Changes to a nanobody designed against a Deinococcus helix-turn-helix regulator

The target, a helix-turn-helix transcriptional regulator from Deinococcus: MSVKRRSSALSIQEVQYLERLGAHIRALRQAHELGLDELADRAGLHRTHLWKIEKGQLNAGAISYVRLASQLGVAPGELFPAFPLPPDQAQREPS

The starting binder, a nanobody (VHH): DVQLVESGGGLVQPGGSLRLSCAASESISNADFLAWYRQGPGEQRELVAVILEGGSTLYADSVKGRFTISRDNAKNMVYLLMSNLRPEDTAVYYCNRGKKGPWGQGTQVTVSS

Structure prediction before any mutation:
């Protein structure tokens, strides 16, 4: 029995994507100096759901991300990385 | 642990430009984000610009189209290029990477006719 596989249909690319999307949300929340509870409340989300979203452990509905984008002061599309993630996007630095 | 030191501020006329620099004491390649903040006289500190680990940038509405944040991981530098400066941009500017990290001394930008 492989305990390392997810029980859902998500691919490795999709898991990594949700992790990157969640990391974007967490970084923006921290840059705005917002606590987890405060952002969750403002976005109409339960604290536990936001925590999972930030960890990439919840594939939330689109409206959840729209609400988060609104509270973080960005257009919804600005939260979403390219899909699939570029092979070296995390290693590429703008100059 | 990582210290960030701001520089490049000064007195400039409206419409002018400045480039602020933020020198890091250690590698910044692992930072989830780096950001510039500013605090005007009698005001609370506000977020100005963010650069994320993947290179995406985000700006406060008040500075969109005028300011550009960038980073150079090889030099451990973060930059804020400010163009078309206005008197309301007058503030002490700070670079930071965390909610609770110690703030640096900042660099004063004064836009005055």
């Amino acid at each position: 029995m492989s305990v390392k596989r997810r029980s859902s249909a998500l691919s490795i690319q999709e898991v990594q994507y949700l992790e990157r999307l969640g990391a974007h949300i967490r970084a923006l929340r921290q840059a705005h100096e917002l606590g987890l509870d405060e952002l969750a409340d403002r976005a109409g989300l339960h604290r536990t759901h936001l925590w999972k979203i930030e960890k990439g452990q919840l594939n939330a509905g689109a409206i959840s991300y729209v609400r988060l984008a609104s509270q973080l002061g960005v257009a919804p599309g600005e939260l979403f990385p390219a899909f699939p993630l570029p092979p070296d996007q995390a290693q590429r630095e703008p100059s | 642990d990582v210290q960030l030191v701001e520089s490049g501020g000064g007195l400039v006329q409206p419409g002018g430009s400045l480039r602020l620099s933020c020198a890091a004491s250690e590698s910044i390649s692992n930072a989830d984000f780096l950001a510039w903040y500013r605090q005007g006289p009698g005001e609370q500190r506000e977020l100005v610009a963010v650069i994320l680990e993947g290179g995406s940038t985000l700006y406060a509405d008040s500075v969109k189209g005028r300011f550009t944040i960038s980073r150079d991981n090889a030099k451990n530098m973060v930059y804020l290029l400010m163009s078309n400066l206005r008197p309301e941009d007058t503030a002490v500017y700070y670079c930071n990477r965390g909610k609770k990290g110690p703030w640096g001394q900042g660099t004063q930008v004064t836009v005055s006719s």

The site was a helical stretch of the target running through H24, A27, L28, Q30, A31 and H32, together with nearby V74 and E78. The binder met it with F33 from CDR1, V50, L52 and L58 from CDR2, and the framework residues L47 and Y37, the latter hydrogen-bonded to the backbone of target A31. Numbering is sequential along each chain and follows no antibody scheme.

All structures and outcomes here were computed predictions, and real binding may differ. Each mutant was made from the best design so far, called the template.

1. The first mutant combined F33→V and G54→Y. Binder F33 had rested against target A27, Q30 and A31, while G54 only grazed target Q89 and R92. The predicted grip on the target loosened, and the template stayed. The mutant could not be placed reliably, so its contacts were unknown. Losing the ring that covered the helix was a plausible cause, but the two changes could not be separated.

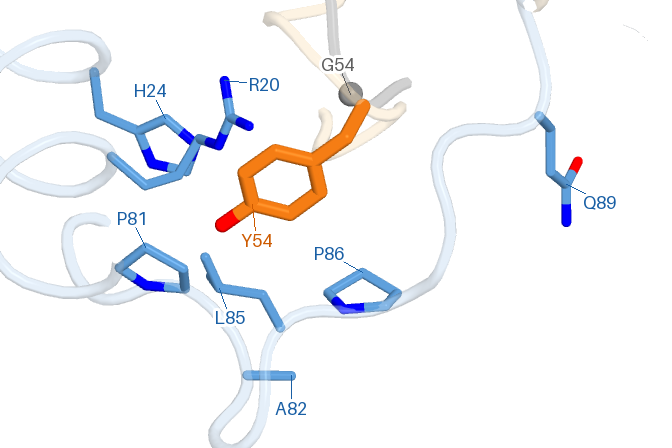
G54→Y, with the old residue in gray, the new one in orange, and target residues including R20, H24 and Q89 in blue. Here and below, any dashes link polar atoms that lie close in one sampled model; some don't hold up in repeat predictions, and the text doesn't count them.

2. L58→N replaced a CDR2 leucine that touched target L28, V74 and E78. This mutant was predicted to be about as good a binder as the template, and it was not carried forward. The asparagine kept only the contact with target V74, which suggested that the leucine had gained little from its other partners.

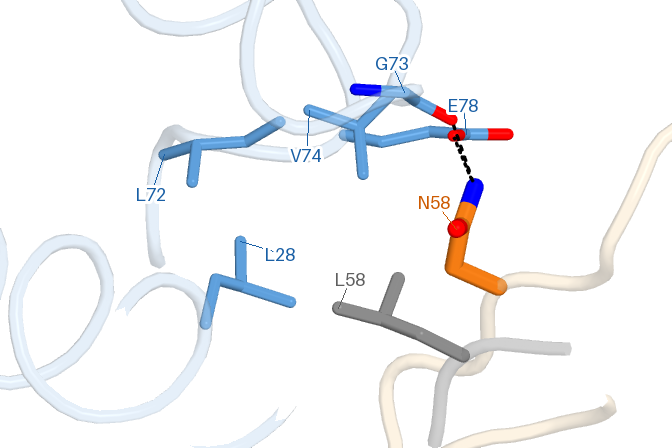
L58→N beside target L28, V74 and E78.

3. D32→P and G54→W altered two residues at the rim, where D32 brushed target A27 and G54 lay just within reach of target Q89 and R92. With these changes the binder was modelled to bind more tightly, and it became the template. The pose shifted, and W54 settled against target R20 and A23, while P32 still only brushed A27. The indole probably helped by burying helix surface that glycine could not reach, though proline might also have stiffened CDR1.

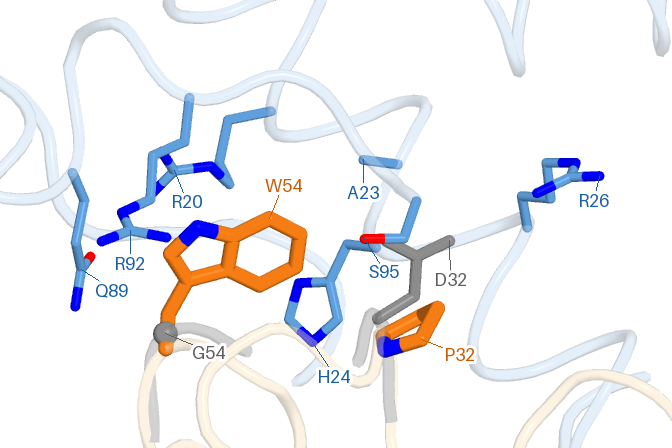
G54→W and D32→P, with target R20, A23, H24 and R26.

4. N30→G removed a CDR1 side chain that had no lasting contact with the target. The expected result was essentially no change in binding, so the template was retained. G30 made no steady contact either, and although binder W54 picked up target R92, that brought no evident benefit.

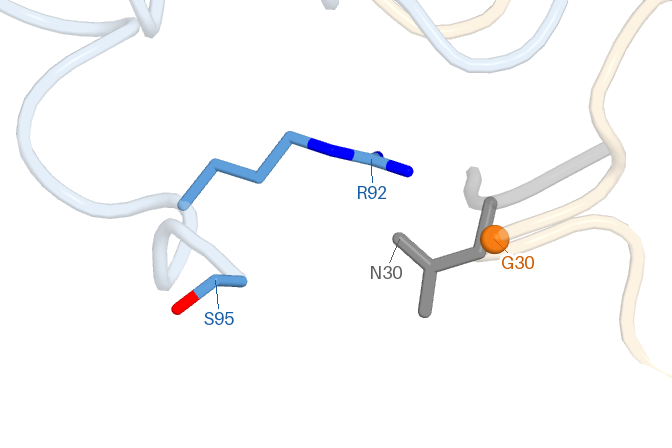
N30→G near target R92 and S95.

5. S56→T and L58→A both fell in CDR2, where S56 skimmed target H24 and L58 leaned on target L28, V74 and E78. Computed affinity was lower than the template's, and the pair was dropped. In a shifted pose, T56 pressed against target H24 and binder K99 reached target E33, but A58 scarcely met target L72, G73 and V74. Alanine may have been too short to hold V74, as both leucine and asparagine had done, although the threonine could have shared the blame.

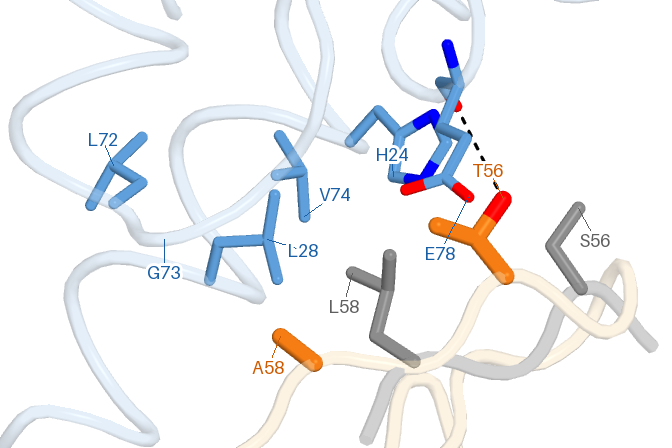
L58→A and S56→T, with target H24, L28, V74 and E78.

6. N30→T came with F33→M. Binder N30 had no regular partner, whereas F33 covered target A27, Q30 and A31. When these changes were introduced, the modelled complex was weaker, and neither was kept. T30 stayed free, and M33 held the two target alanines but lost Q30. The binder also moved: its L52 traded target H24 for L28, and its L58 let go of target L28 and E78. A salt bridge from binder E53 to target R20 and a contact from W54 to target H24 did not compensate. A flexible methionine perhaps seated the binder less well than a rigid ring.

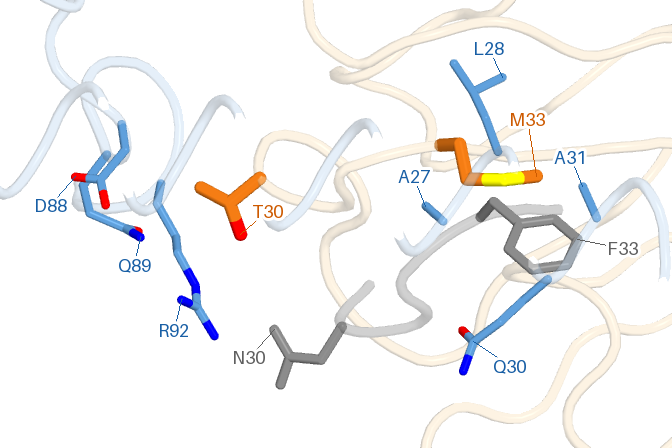
F33→M and N30→T, with target A27, L28, Q30 and A31.

7. F33→N and L52→E replaced the ring over target A27, Q30 and A31 and the leucine against target H24. The predicted grip loosened greatly, and the template stood. No dependable binding geometry emerged. Both changes put polar groups where nonpolar ones had met the helix, and such groups would probably be costly to strip of water.

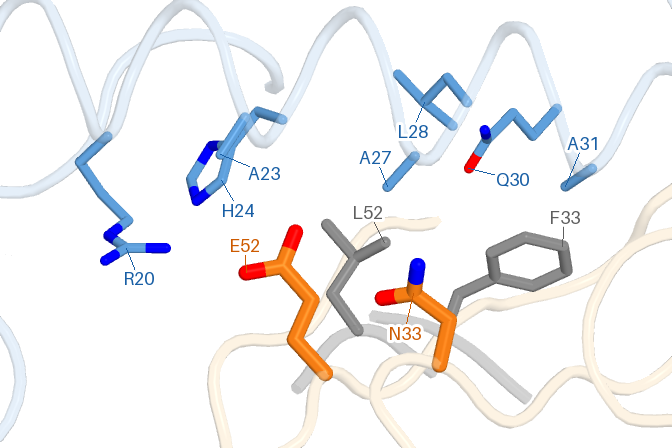
L52→E and F33→N, with target H24, A27, Q30 and A31.

8. G101→I added a branched side chain at a CDR3 position with no persistent target contact. The mutant was predicted to be a better binder than the template and took its place. I101 did not engage the target either, so the contacts did not explain the gain. Isoleucine allows fewer backbone conformations than glycine and might have steadied CDR3, but that was conjecture.

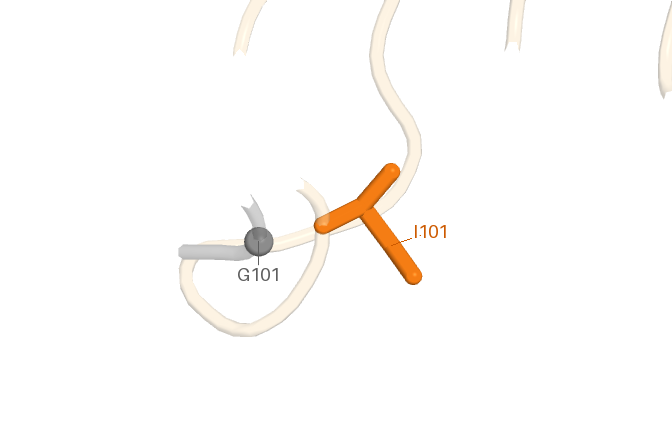
G101→I, with no target residue close enough to be drawn.

9. F33→Y was paired with W54→S. In the template, F33 lay over target A27, Q30 and A31, and W54 over target R20, A23 and H24. This mutant was modelled to bind more loosely and was set aside. The pose shifted, yet Y33 kept the phenylalanine's partners, while S54 offered only a hydrogen bond to target H24. Loss of the broad indole surface seemed the likelier cause, though a cost from the tyrosine hydroxyl could not be excluded.

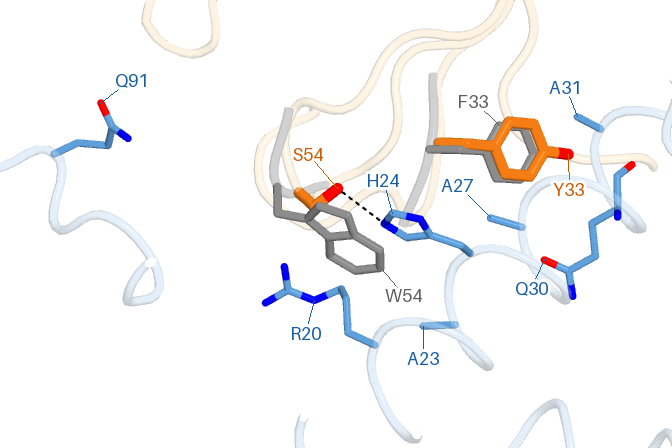
W54→S and F33→Y along the target helix from R20 to A31.

10. F33→M and W54→G changed the same two residues, which between them spanned the target helix from R20 to A31. The expected result was a large loss of binding, and the template was unchanged. The prediction did not settle on a trustworthy complex. Removing both rings presumably left too little well-fitted surface against the helix.

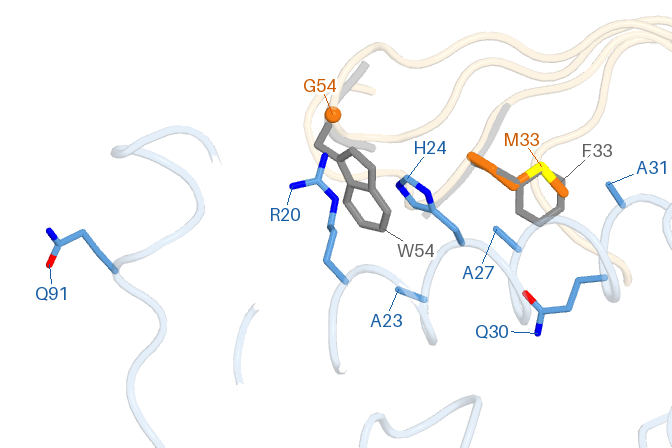
W54→G and F33→M, with target R20, A23, H24, A27 and A31.

11. F33→L and L52→T altered the binder's contact with target A27, Q30 and A31 and its neighbouring contact with target H24. Computed affinity was far lower than the template's, and the mutant was discarded. Its placement was too uncertain for contacts to be read. Hydrophobic character alone may not have sufficed at position 33, although the shorter, more polar threonine could also have been responsible.

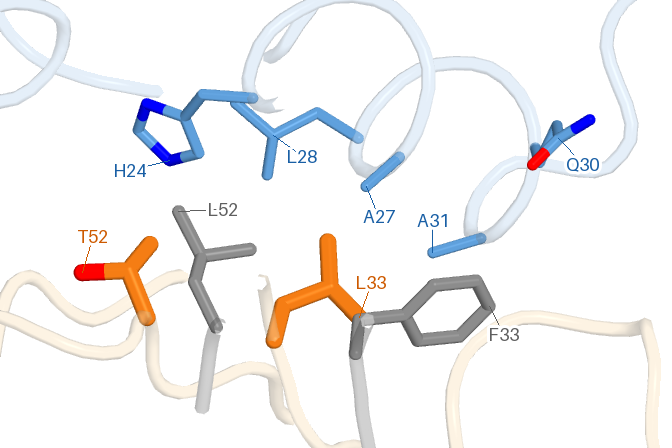
F33→L and L52→T, with target H24, A27, L28, Q30 and A31.

12. S29→A was combined with L58→F. Binder S29, in CDR1, had no stable target contact, and L58 sat against target L28, V74 and E78. With both introduced, the predicted complex was tighter, and this became the template. A29 remained out of contact, F58 kept the leucine's partners, and binder V50 regained its contact with target A31. The larger, flat ring probably filled that patch more completely, though an indirect contribution from A29 was possible.

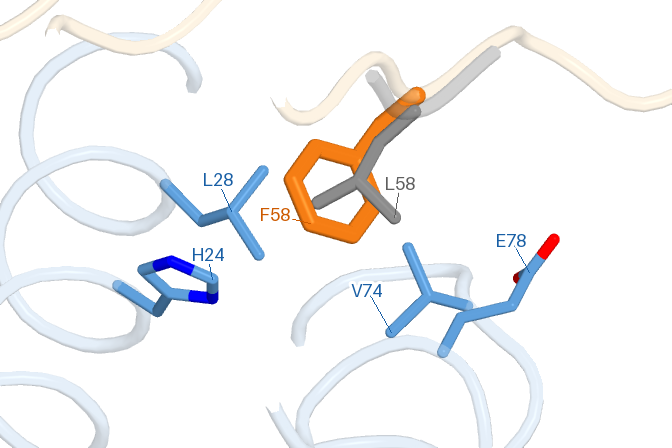
L58→F beside target H24, L28, V74 and E78.

13. F33→N was made on its own, replacing the ring that lay across target A27, Q30 and A31. The modelled grip slackened sharply, so F33 stayed. N33 touched target A27 and hydrogen-bonded to its backbone but lost Q30 and A31, while binder K100 reached target E33. Here the loss could be assigned to position 33 alone. The small target alanines likely formed a shallow nonpolar shelf that suited a ring, and a hydrogen bond was a poor substitute for covering it.

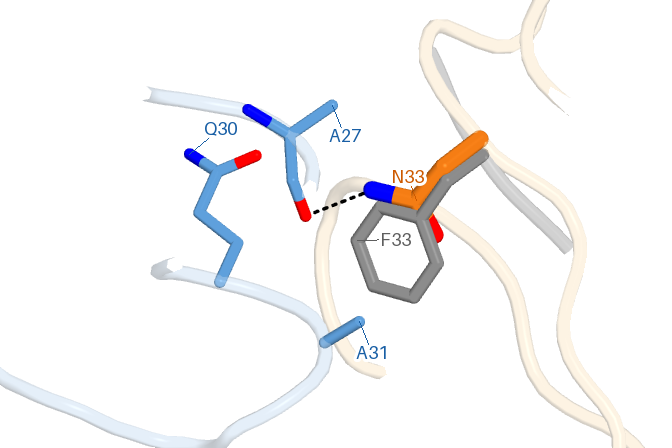
F33→N facing target A27, Q30 and A31.

14. N30→G came with E53→D. Binder N30 had made glancing contact with target S95, and E53 with target E93 and S95. The mutant was predicted to bind about as well as the template, which was kept. Neither new residue held the target steadily. In a shifted pose, binder L52 met target A27, and W54 and S56 hydrogen-bonded to target H24. The light contacts with the target's C-terminal tail apparently mattered little.

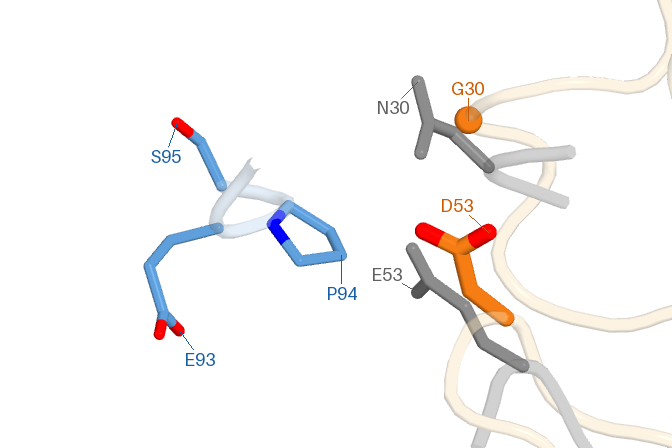
E53→D and N30→G near target E93, P94 and S95.

15. P32→D, which restored the starting residue, was joined to E53→D. Binder P32 had grazed target A27, and E53 had grazed target E93 and S95. This version was modelled to bind much like the template and did not replace it. D32 brushed target Q30, and D53 formed a salt bridge with target R92. Binder L52, W54 and S56 gained the same contacts as in the previous mutant, while F58 lost target E78. That the proline could go at little cost pointed to W54 as the main source of the gain in mutant 3, without proving it.

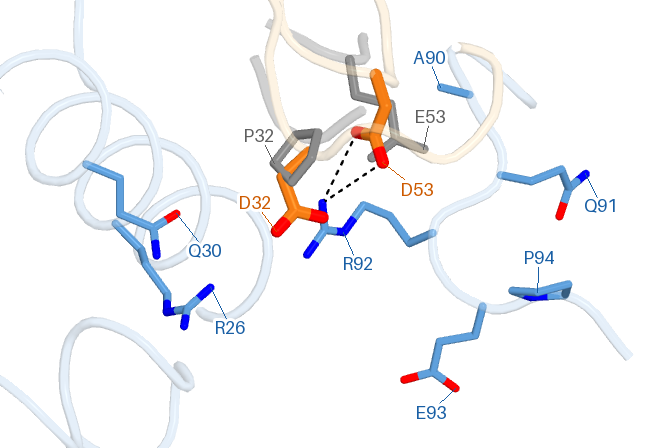
E53→D and P32→D, with target R26, Q30, R92 and E93.

16. F58→R exchanged the ring against target L28, V74 and E78 for a long, positively charged side chain. The expected result was a large loss of binding, and F58 was retained. R58 still touched target V74 and E78 but lost L28, and it hydrogen-bonded to the E78 backbone without forming a salt bridge. Binder E53 did form one with target R92. Since asparagine had given up L28 at little cost, the likelier problem was a bulky charged group in a largely nonpolar patch.

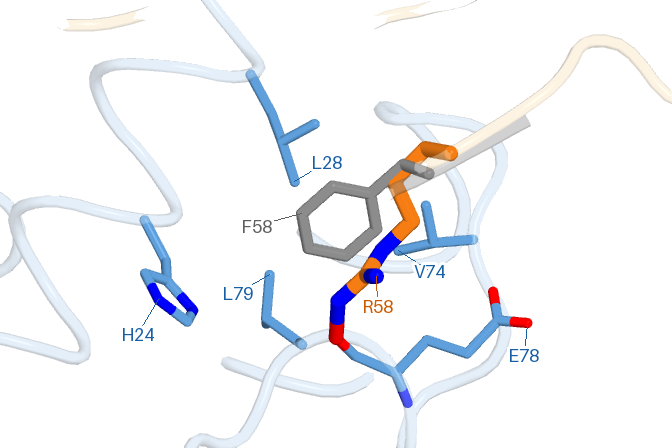
F58→R beside target L28, V74, E78 and L79.

17. F33→K was paired with W54→Y. Binder F33 covered target A27, Q30 and A31, and W54 by now touched target R20, A23, H24, Q89 and E93. Computed affinity was much lower than the template's, and both changes were dropped. K33 reached the same partners as the ring. Y54 kept target R20 and Q89, with a backbone hydrogen bond to the latter, but lost the rest. The charge over the alanines and the smaller ring at 54 may both have hurt, since reaching the same residues need not mean suiting them.

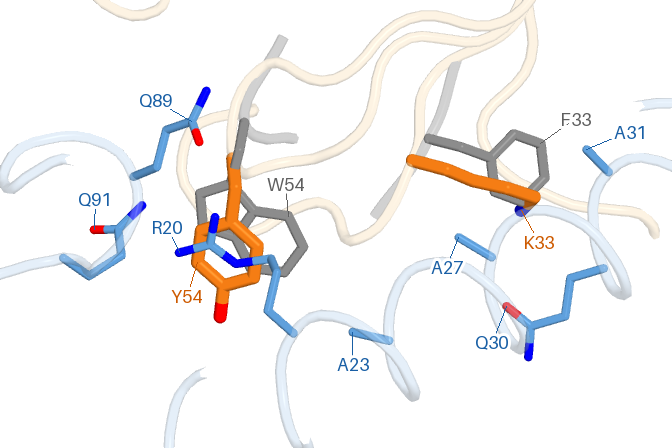
W54→Y and F33→K, with target R20, A23, A27, Q30, A31 and Q89.

18. F33→L and W54→G replaced the ring over target A27, Q30 and A31 and the indole that bridged the target's R20, A23 and H24 to its Q89 and E93. When they were introduced, the modelled complex was far weaker, and the template stood. L33 held the two target alanines but not Q30, and G54 had no lasting contact. The loss of buried surface at both positions was the probable cause.

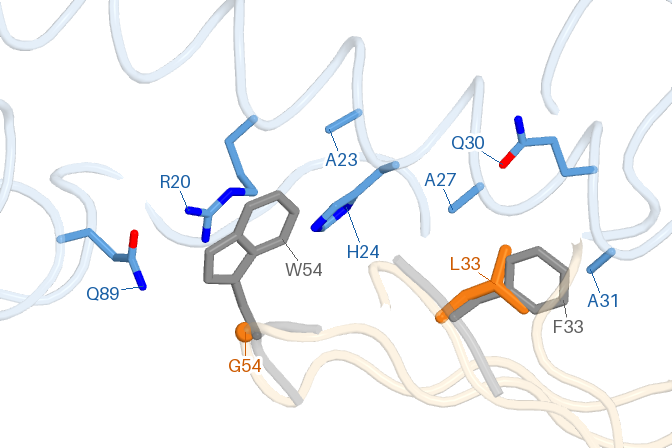
W54→G and F33→L, with target R20, A23, H24, A27, Q30 and A31.

The best design overall was mutant 12, which carried S29→A, D32→P, G54→W, L58→F and G101→I. It was predicted to bind far better than the starting nanobody, and its interface was modelled with confidence.

Its sequence: DVQLVESGGGLVQPGGSLRLSCAASESIANAPFLAWYRQGPGEQRELVAVILEWGSTFYADSVKGRFTISRDNAKNMVYLLMSNLRPEDTAVYYCNRGKKIPWGQGTQVTVSS

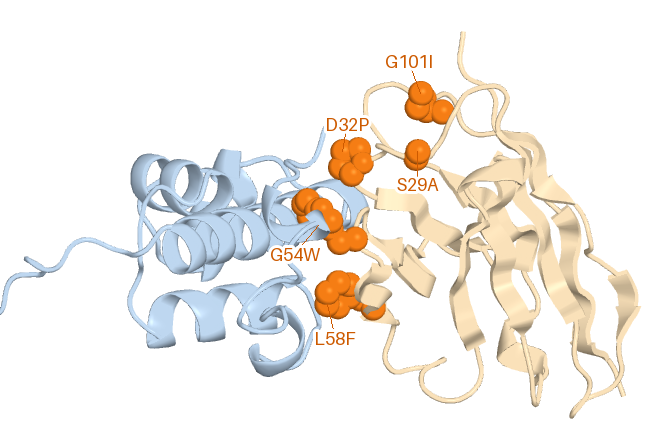
The whole final complex, with the target in pale blue, the binder in pale orange, and the side chains that differ from the start as orange spheres.

Against this target, the predictions favored aromatic side chains at binder positions 33, 54 and 58. Phenylalanine at 33, over target A27, Q30 and A31, was the best supported, as every mutant that replaced it fared worse, although only asparagine was tested alone. Tryptophan was preferred at 54, against target R20, A23 and H24, with the caveat that this position always changed alongside another. At 58, phenylalanine appeared to suit target L28, V74 and E78 best, and asparagine did about as well as leucine.

Around these rings, the favored design kept nonpolar L52 against target H24, and Y37, L47 and V50 around target A31. Its framework R45 and K64 formed salt bridges with target E33 and E78, respectively, though neither was varied. Isoleucine was favored at binder position 101 without any steady target contact, while positions 30, 32 and 53 tolerated some change. The predictions argued against small, flexible or charged residues at 33, against shrinking 54, and against arginine at 58. Less certainly, they also disfavored alanine at 58 and polar residues at 52. New hydrogen bonds and salt bridges did not make up for the loss of a well-seated ring.